Binder to the Alphaproteobacterial cyclic nucleotide-binding domain: edit log

The target is a cyclic nucleotide-binding domain-containing protein from Alphaproteobacteria, and the binder is a 93-residue minibinder. Everything below, structures and outcomes alike, is computed; no assay has tested any of it.

Target sequence: MDRKTLLKKVDEVDFFNEFSSEERAWFCDNKMFCSYEDGKKIIVEGAQDRTFYVVIDGTVTVTKNSVPNEVLAHLGPGAVFGEIAHFARQQRATNVLAQGKVLVFRLEHDLFKKLPADVKLKINHQAMAVLMHRLESKKNERK
Starting binder: KKIIISAKIKNLNPDQKKMLAVLDDLIKKTEGEYVEKEADGILYVKVIIESDDDDDDDVLTEEEEALVGIVSIILSLAAADDDDITIEIEVKQ

Folding the sequences together gives this model.
């Protein structure tokens, strides 16, 4: 995917609304956007990595080894995943798999630690905003 | 079942305490329980979320996952450094 097409897709994802165009370009130029082919495990249950992800394009599915025939969630563009291991330093509680070809923002923890404080705050604030919206949506569906 | 999020926070300052007020307010709106205790320069925080799910397994609903994530972010923001906080998440019957 060329740089211009990638940045257009990034601009359509609300997670990046608080970042400047220079910051978005920096993420692109530092290879923080990754593609996964259909069926690829992006997160493996039990792993110790703390990488944080945002779906840019496509869909991921969430599964758990204790209920292997059930898809627990489908996450589309703008969704965050991997956030619990990132913030709480827990091992991965679920698998996350590409359903079709998927483009993600991929933030490894070592890179996160090196980011400027204001960029870290934007990431945390936007992750919280996405999760708050998900929480509100799911409460309305259950009621 | 209960989802219990526990944190130990060192080196807390007044600005970081404001973040915990956000957490307290959030948990009050979810009918959960928020408890804090300070001892020996360490702040201990416990958040208890009741689950309507009758299953005994450790599978969280999407709603529960989002709430656990939000709580974890707020707790992380309350710490000045990644090394000043530990967070543990436990599911109990």

The site on the target is mostly helical. Its greasy part comprises Ile84, Phe87, Ala88, Ala127, Met128, Leu131, Met132 and Leu135. Lys138, Lys139 and Arg142 make one end positive, and Lys64, Leu72, Ala73, Arg89 and Gln90 lie around the edges. In the starting model, helix 2 of the binder covers most of this surface, while helix 1, two loops and strand 4 add smaller contacts. Each mutant below is built on the running best, which at first is the starting binder.

1. With Leu67Asn + Val68Asn, the binder is predicted to hold the target much less tightly. Both residues sit on helix 2, where Leu67 packs against the target's Leu135 and Val68 against its Ile84. The mutant has no reliably modelled placement, so its new contacts can't be read. Asn is polar, and probably a poor replacement for a greasy side chain facing greasy partners. The running best is unchanged.

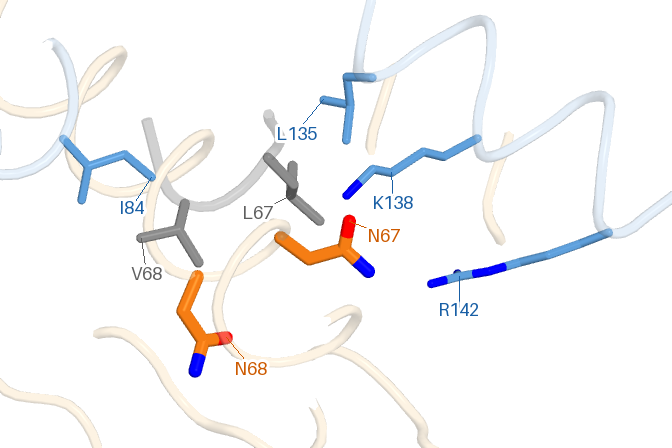
Leu67Asn + Val68Asn near the target's Ile84 and Leu135, with the old side chains in gray, the new ones in orange and the target's residues in blue. In every panel, a dashed line is a polar contact in that particular model; the text counts only contacts that most of the models share.

2. Ile85Asn + Ile89Leu makes predicted binding no different. Both edits are on strand 4. Ile85 has no steady contact with the target, while Asn85 forms a backbone hydrogen bond to the target's Arg89. Ile89 only grazes Ile84, Ala88 and Gln90; Leu89 settles on Gln90. Elsewhere, Ser76 loses its hydrogen bond to the backbone of Phe87, and Asp82 its salt bridge with Arg50. These small gains and losses may simply offset each other. Neither edit is kept.

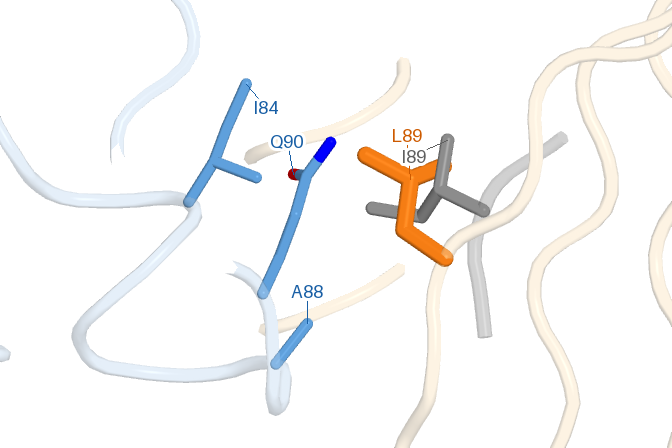
Ile89Leu beside the target's Ile84, Ala88 and Gln90.

3. Tried Ile70His; binding to the target drops sharply, per model. Ile70, on helix 2, packs against four of the target's greasy residues: Met128, Leu131, Met132 and Leu135. With His there, the model gives no trustworthy pose. The likely reason is polarity, since His is far less at home than Ile in such a greasy cluster. The running best stays as it was.

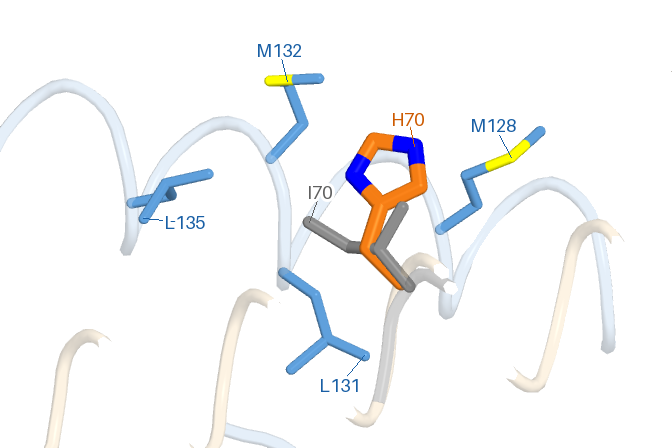
Ile70His among the target's Met128, Leu131, Met132 and Leu135.

4. The Glu63Val + Ile89Ser variant is built from the running best. Toward the target, it is predicted to be a much weaker binder. Glu63, on helix 2, forms a salt bridge with the target's Arg142 and packs on Leu135, Lys138 and Lys139. Val63 keeps only Leu135. On strand 4, Ser89 loses even the faint contacts Ile89 had. Removing a negative charge from a positive patch probably hurts, though the two edits can't be separated here. Both are dropped.

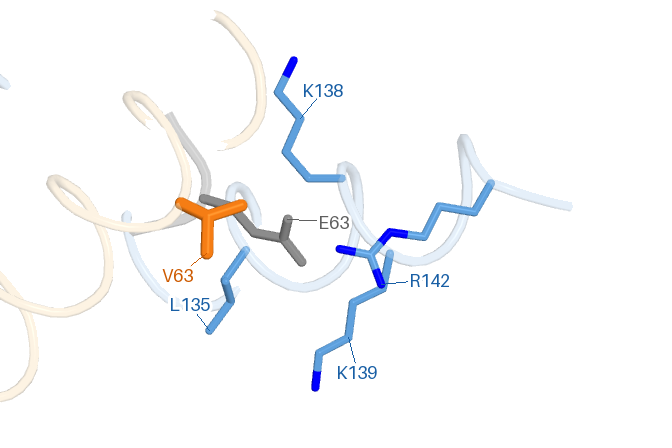
Glu63Val facing the target's Leu135, Lys138, Lys139 and Arg142.

5. The binder is altered by Ile70Lys. Its predicted grip on the target is thereby greatly loosened. This is the helix 2 position that rests on the target's Met128, Leu131, Met132 and Leu135, and again the edited binder can't be placed with confidence. Lys brings a positive charge to a greasy surface, which probably costs more than it returns. The edit is not carried forward.

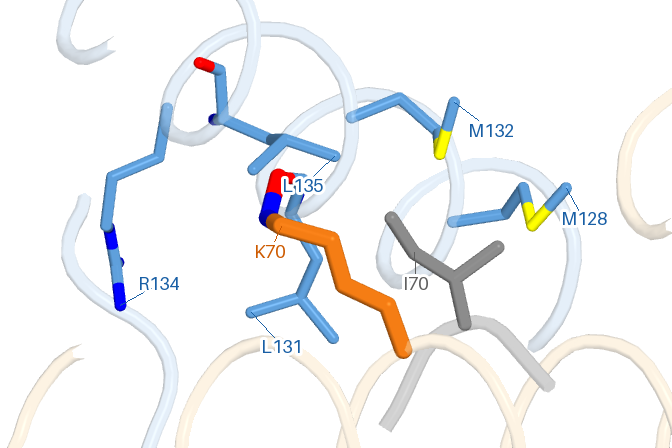
Ile70Lys near the target's Met128, Leu131, Met132 and Leu135.

6. Binder with Ile73Met + Ile89Tyr: a weaker predicted hit than the running best. On helix 2, Ile73 packs on the target's Phe87, Asn124, Ala127 and Met128; Met73 keeps all but Ala127. On strand 4, Tyr89 actually gains, packing on Ile84 and Gln90 and adding a backbone hydrogen bond to Gln90. Meanwhile Asp58 loses its salt bridge with Lys64, and Leu77 its packing on Asn124. The losses may outweigh the gains at strand 4, but which edit is to blame stays open. The running best stands.

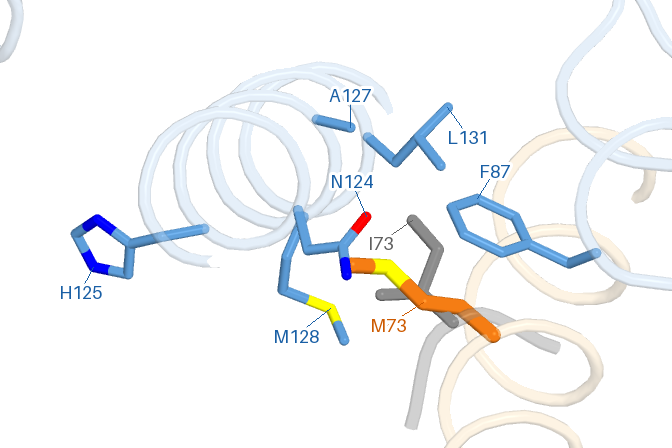
Ile73Met beside the target's Phe87, Asn124, Ala127 and Met128.

7. With Glu62Met + Ile70Gln, the binder is predicted to hold the target much less tightly. Both positions are on helix 2. Glu62 packs on the target's Ala73 and forms a salt bridge with Lys138, while Ile70 sits in the greasy cluster around Met132. Neither new side chain has a dependable modelled position. Gln, like His and Lys, is polar where the target is greasy, so it is a plausible cause, but Met62 can't be cleared. Neither edit is retained.

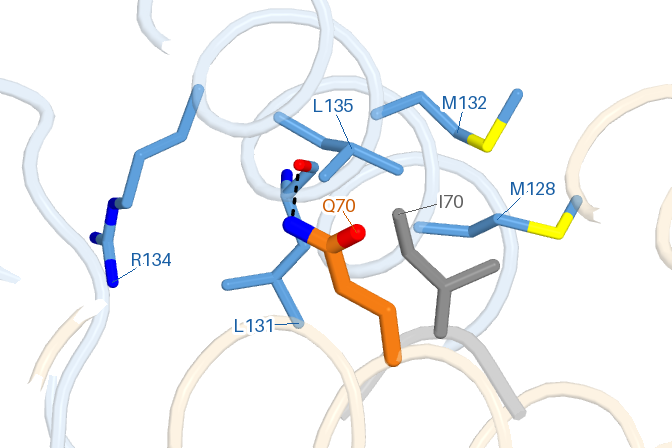
Ile70Gln near the target's Met128, Leu131, Met132 and Leu135.

8. Glu62Val + Ile74Val makes predicted binding no different. Val62 gives up the salt bridge with the target's Lys138 but still packs on Ala73, and now on Arg134 too. Val74, also on helix 2, only brushes Met128, where Ile74 packs properly. The new packing at position 62 may make up for the lost charge pair. The running best keeps Glu62 and Ile74.

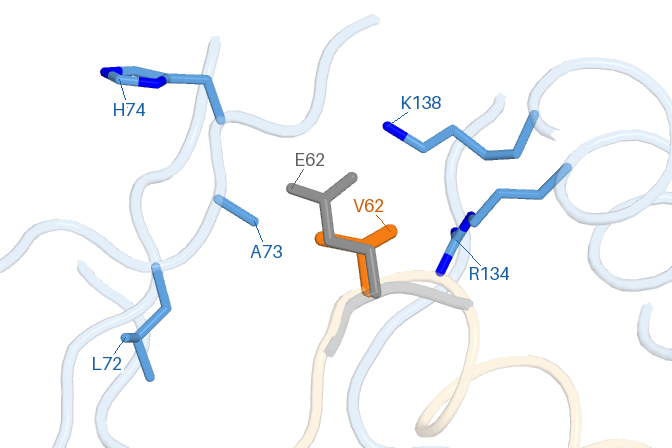
Glu62Val near the target's Ala73, Arg134 and Lys138.

9. Tried Ile73Trp + Asp82Trp; binding to the target drops sharply, per model. Ile73 sits against the target's Phe87, Asn124, Ala127 and Met128, and Asp82, in a loop, forms salt bridges with Arg50 and Arg89. The prediction offers no firm position for either Trp. Trp is much bulkier than Ile and may not fit that spot on helix 2, while the loop loses its negative charge. The shares of blame are unknown, and both edits are discarded.

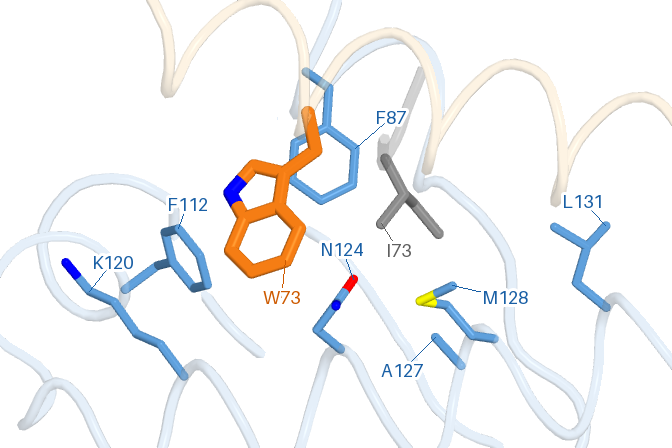
Ile73Trp against the target's Phe87, Asn124, Ala127 and Met128.

10. The Ser72Leu variant is built from the running best. Toward the target, it is predicted to be the stronger binder. Ser72, on helix 2, hardly meets the target's Phe87 and Ala88; Leu72 packs on both and on Ile84. Ser76 now packs on Phe87, though it loses its hydrogen bond to that residue's backbone, and Asp82 loses its salt bridge with Arg50. A larger, greasy side chain probably suits these greasy neighbors. Ser72Leu is carried forward.

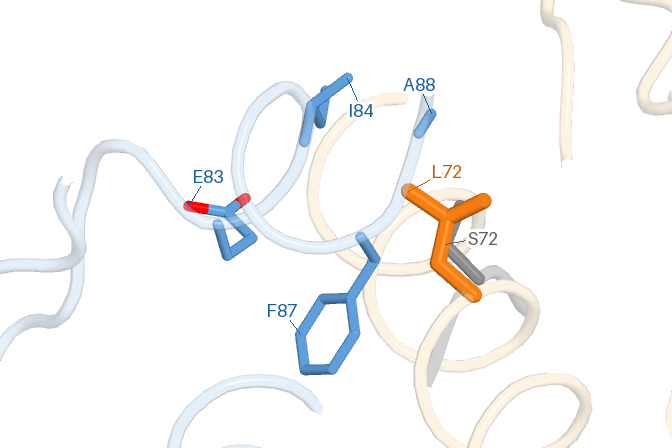
Ser72Leu packed among the target's Ile84, Phe87 and Ala88.

11. The binder is altered by Glu65Phe. Its predicted grip on the target is thereby loosened. Glu65, on helix 2, packs on the target's Ile84 but lies near Glu83, a like charge. Phe65 removes that clash of charges, keeps Ile84 and adds Thr94, while Leu67 loses its packing on Leu135. That one loss is a thin explanation; the contacts don't really account for the result. Glu65 stays.

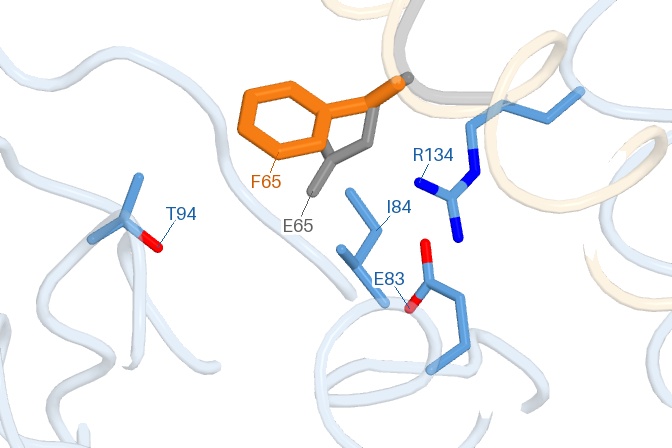
Glu65Phe near the target's Glu83, Ile84 and Thr94.

12. Binder with Glu62Arg + Ile89Ala: a weaker predicted hit than the running best. Arg62 loses the salt bridge with the target's Lys138 and ends up near Arg134, another positive charge, while packing on Leu75 and Arg134. Ala89, smaller than Ile, barely reaches Ala88 and Gln90. Leu67 and Ile74 also lose packing on Leu135 and Met128. Charge repulsion at position 62 is a likely contributor, but the edits arrive together. Neither is kept.

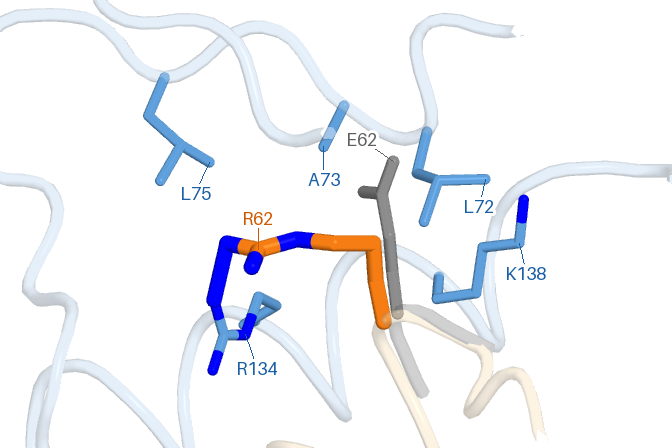
Glu62Arg near the target's Ala73, Leu75, Arg134 and Lys138.

13. With Ile70Lys, now tested alongside Leu72, the binder is predicted to hold the target much less tightly. Ile70 still packs on the target's Met128, Leu131, Met132 and Leu135, and the Lys version again lacks a credible pose. The added greasy contact from Leu72 evidently doesn't compensate for a charge in this cluster. The running best keeps Ile70.

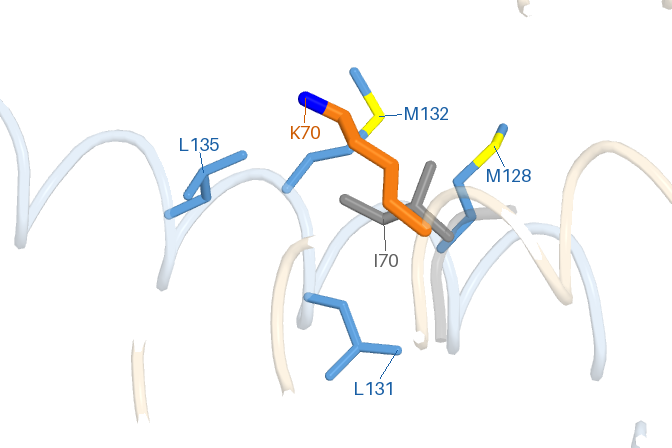
Ile70Lys in the Leu72 background, near the target's Met128, Leu131, Met132 and Leu135.

14. Ile74Tyr + Ser76Asn makes predicted binding stronger. On helix 2, Ile74 packs on the target's Met128, and Tyr74 reaches Met132 as well. Asn76 keeps the packing on Phe87 and adds hydrogen bonds to that residue's backbone and to Arg89. Asp82 also regains a salt bridge with Arg89, while Ile70 loses its contact with Met128. The larger aromatic ring and the extra polar contacts both plausibly help, but this mutant can't divide the credit. Both edits are carried forward.

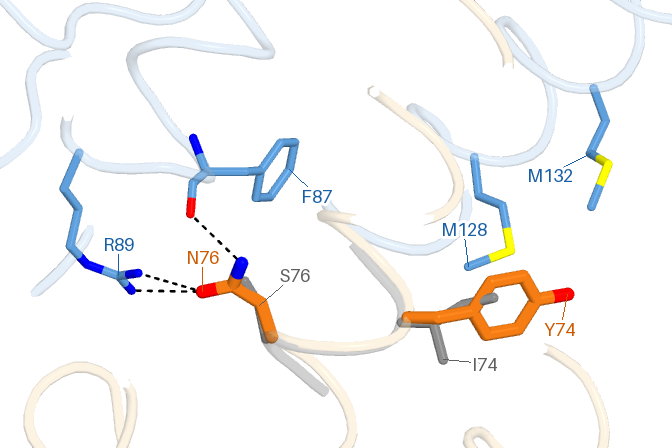
Ile74Tyr + Ser76Asn near the target's Phe87, Arg89, Met128 and Met132.

15. Tried Gln16Tyr + Asn76Ser; binding to the target holds steady, per model. Gln16, on helix 1, barely meets the target's Leu121, and Tyr16 finds no steady partner. Ser76 keeps its packing on Phe87 but loses both hydrogen bonds, and Asp82 trades Arg89 for Lys120. So Asn76 may matter less than its contacts suggest, unless Tyr16 is quietly compensating. The running best keeps Gln16 and Asn76.

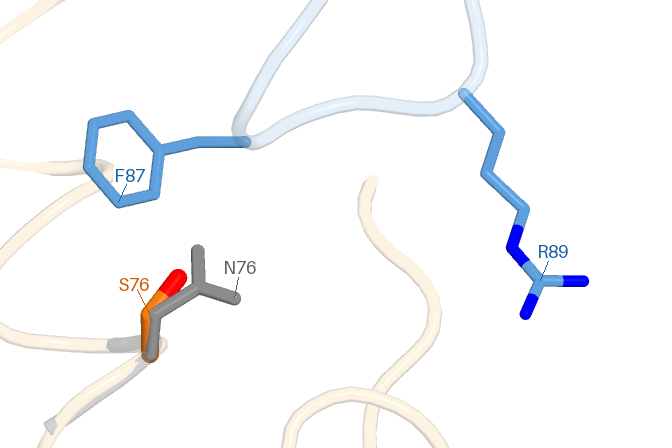
Asn76Ser beside the target's Phe87 and Arg89.

16. The Leu26Phe + Thr30Glu variant is built from the running best. Toward the target, it is predicted to be the stronger binder. Both edits are on helix 1. Leu26 just touches the target's Met132; Phe26 packs on it and on Leu135. Thr30 has no steady contact, whereas Glu30 forms a salt bridge with Lys139, despite lying near the like-charged Glu136. A larger greasy side chain and a new charge pair are both reasonable causes, not separated here. Both edits are kept.

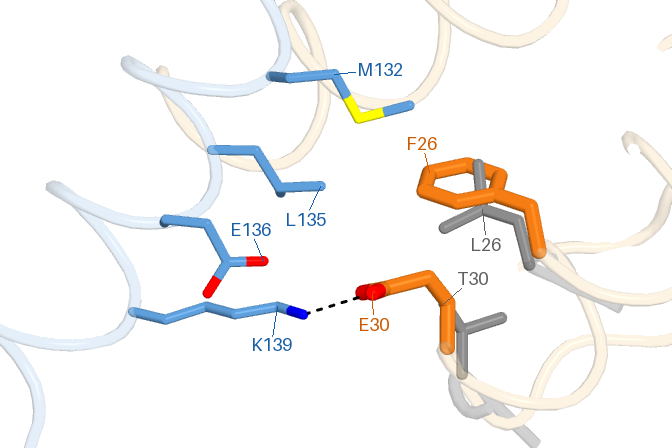
Leu26Phe + Thr30Glu near the target's Met132, Leu135, Glu136 and Lys139.

The overall best is this last mutant, carrying Leu26Phe, Thr30Glu, Ser72Leu, Ile74Tyr and Ser76Asn. It is predicted to bind far more strongly than the starting binder.

Final binder: KKIIISAKIKNLNPDQKKMLAVLDDFIKKEEGEYVEKEADGILYVKVIIESDDDDDDDVLTEEEEALVGIVLIYLNLAAADDDDITIEIEVKQ

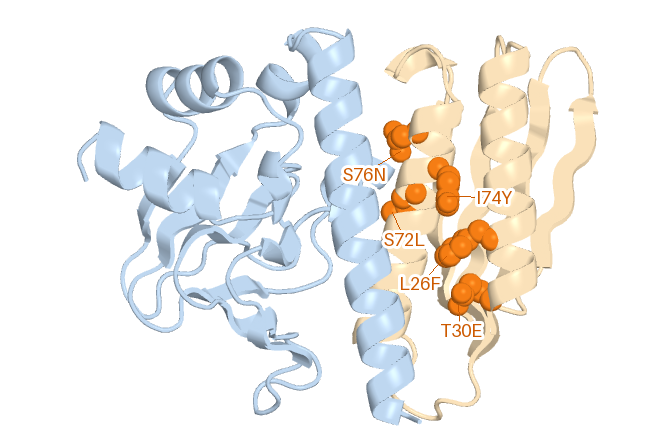
The whole final complex, with the target in pale blue, the binder in pale orange and the side chains that differ from the start as orange spheres.

What this target wants from a binder, as far as the predictions go, is a greasy helix 2 with acids at its positive end. Position 70 is the clearest case: Ile is favored, and His and Lys each fail alone. Positions 67 and 68 also favor greasy side chains, though they were only changed together. Position 72 rewards Leu over Ser, a result no other edit confuses. Position 73 favors Ile; Met and Trp both appear in weaker mutants, but never alone.

Around that core, Tyr74 and Phe26 extend the greasy contact, each with some doubt because a second edit came along. Position 76 seems to accept either Ser or Asn. Acids suit positions 63 and 30, which face Lys139 and its positive neighbors, though neither was tested alone. Position 62 tolerates Val as well as Glu, but Arg looks risky. Glu65 is better left alone, for reasons the contacts don't show. On strand 4, position 89 accepts Leu; Ser, Tyr and Ala there all came in weaker mutants, without clear blame.

The predictions favor avoiding polar or charged side chains against Met128, Leu131, Met132 and Leu135, added positive charge near Arg134 and Lys138, and great bulk at position 73.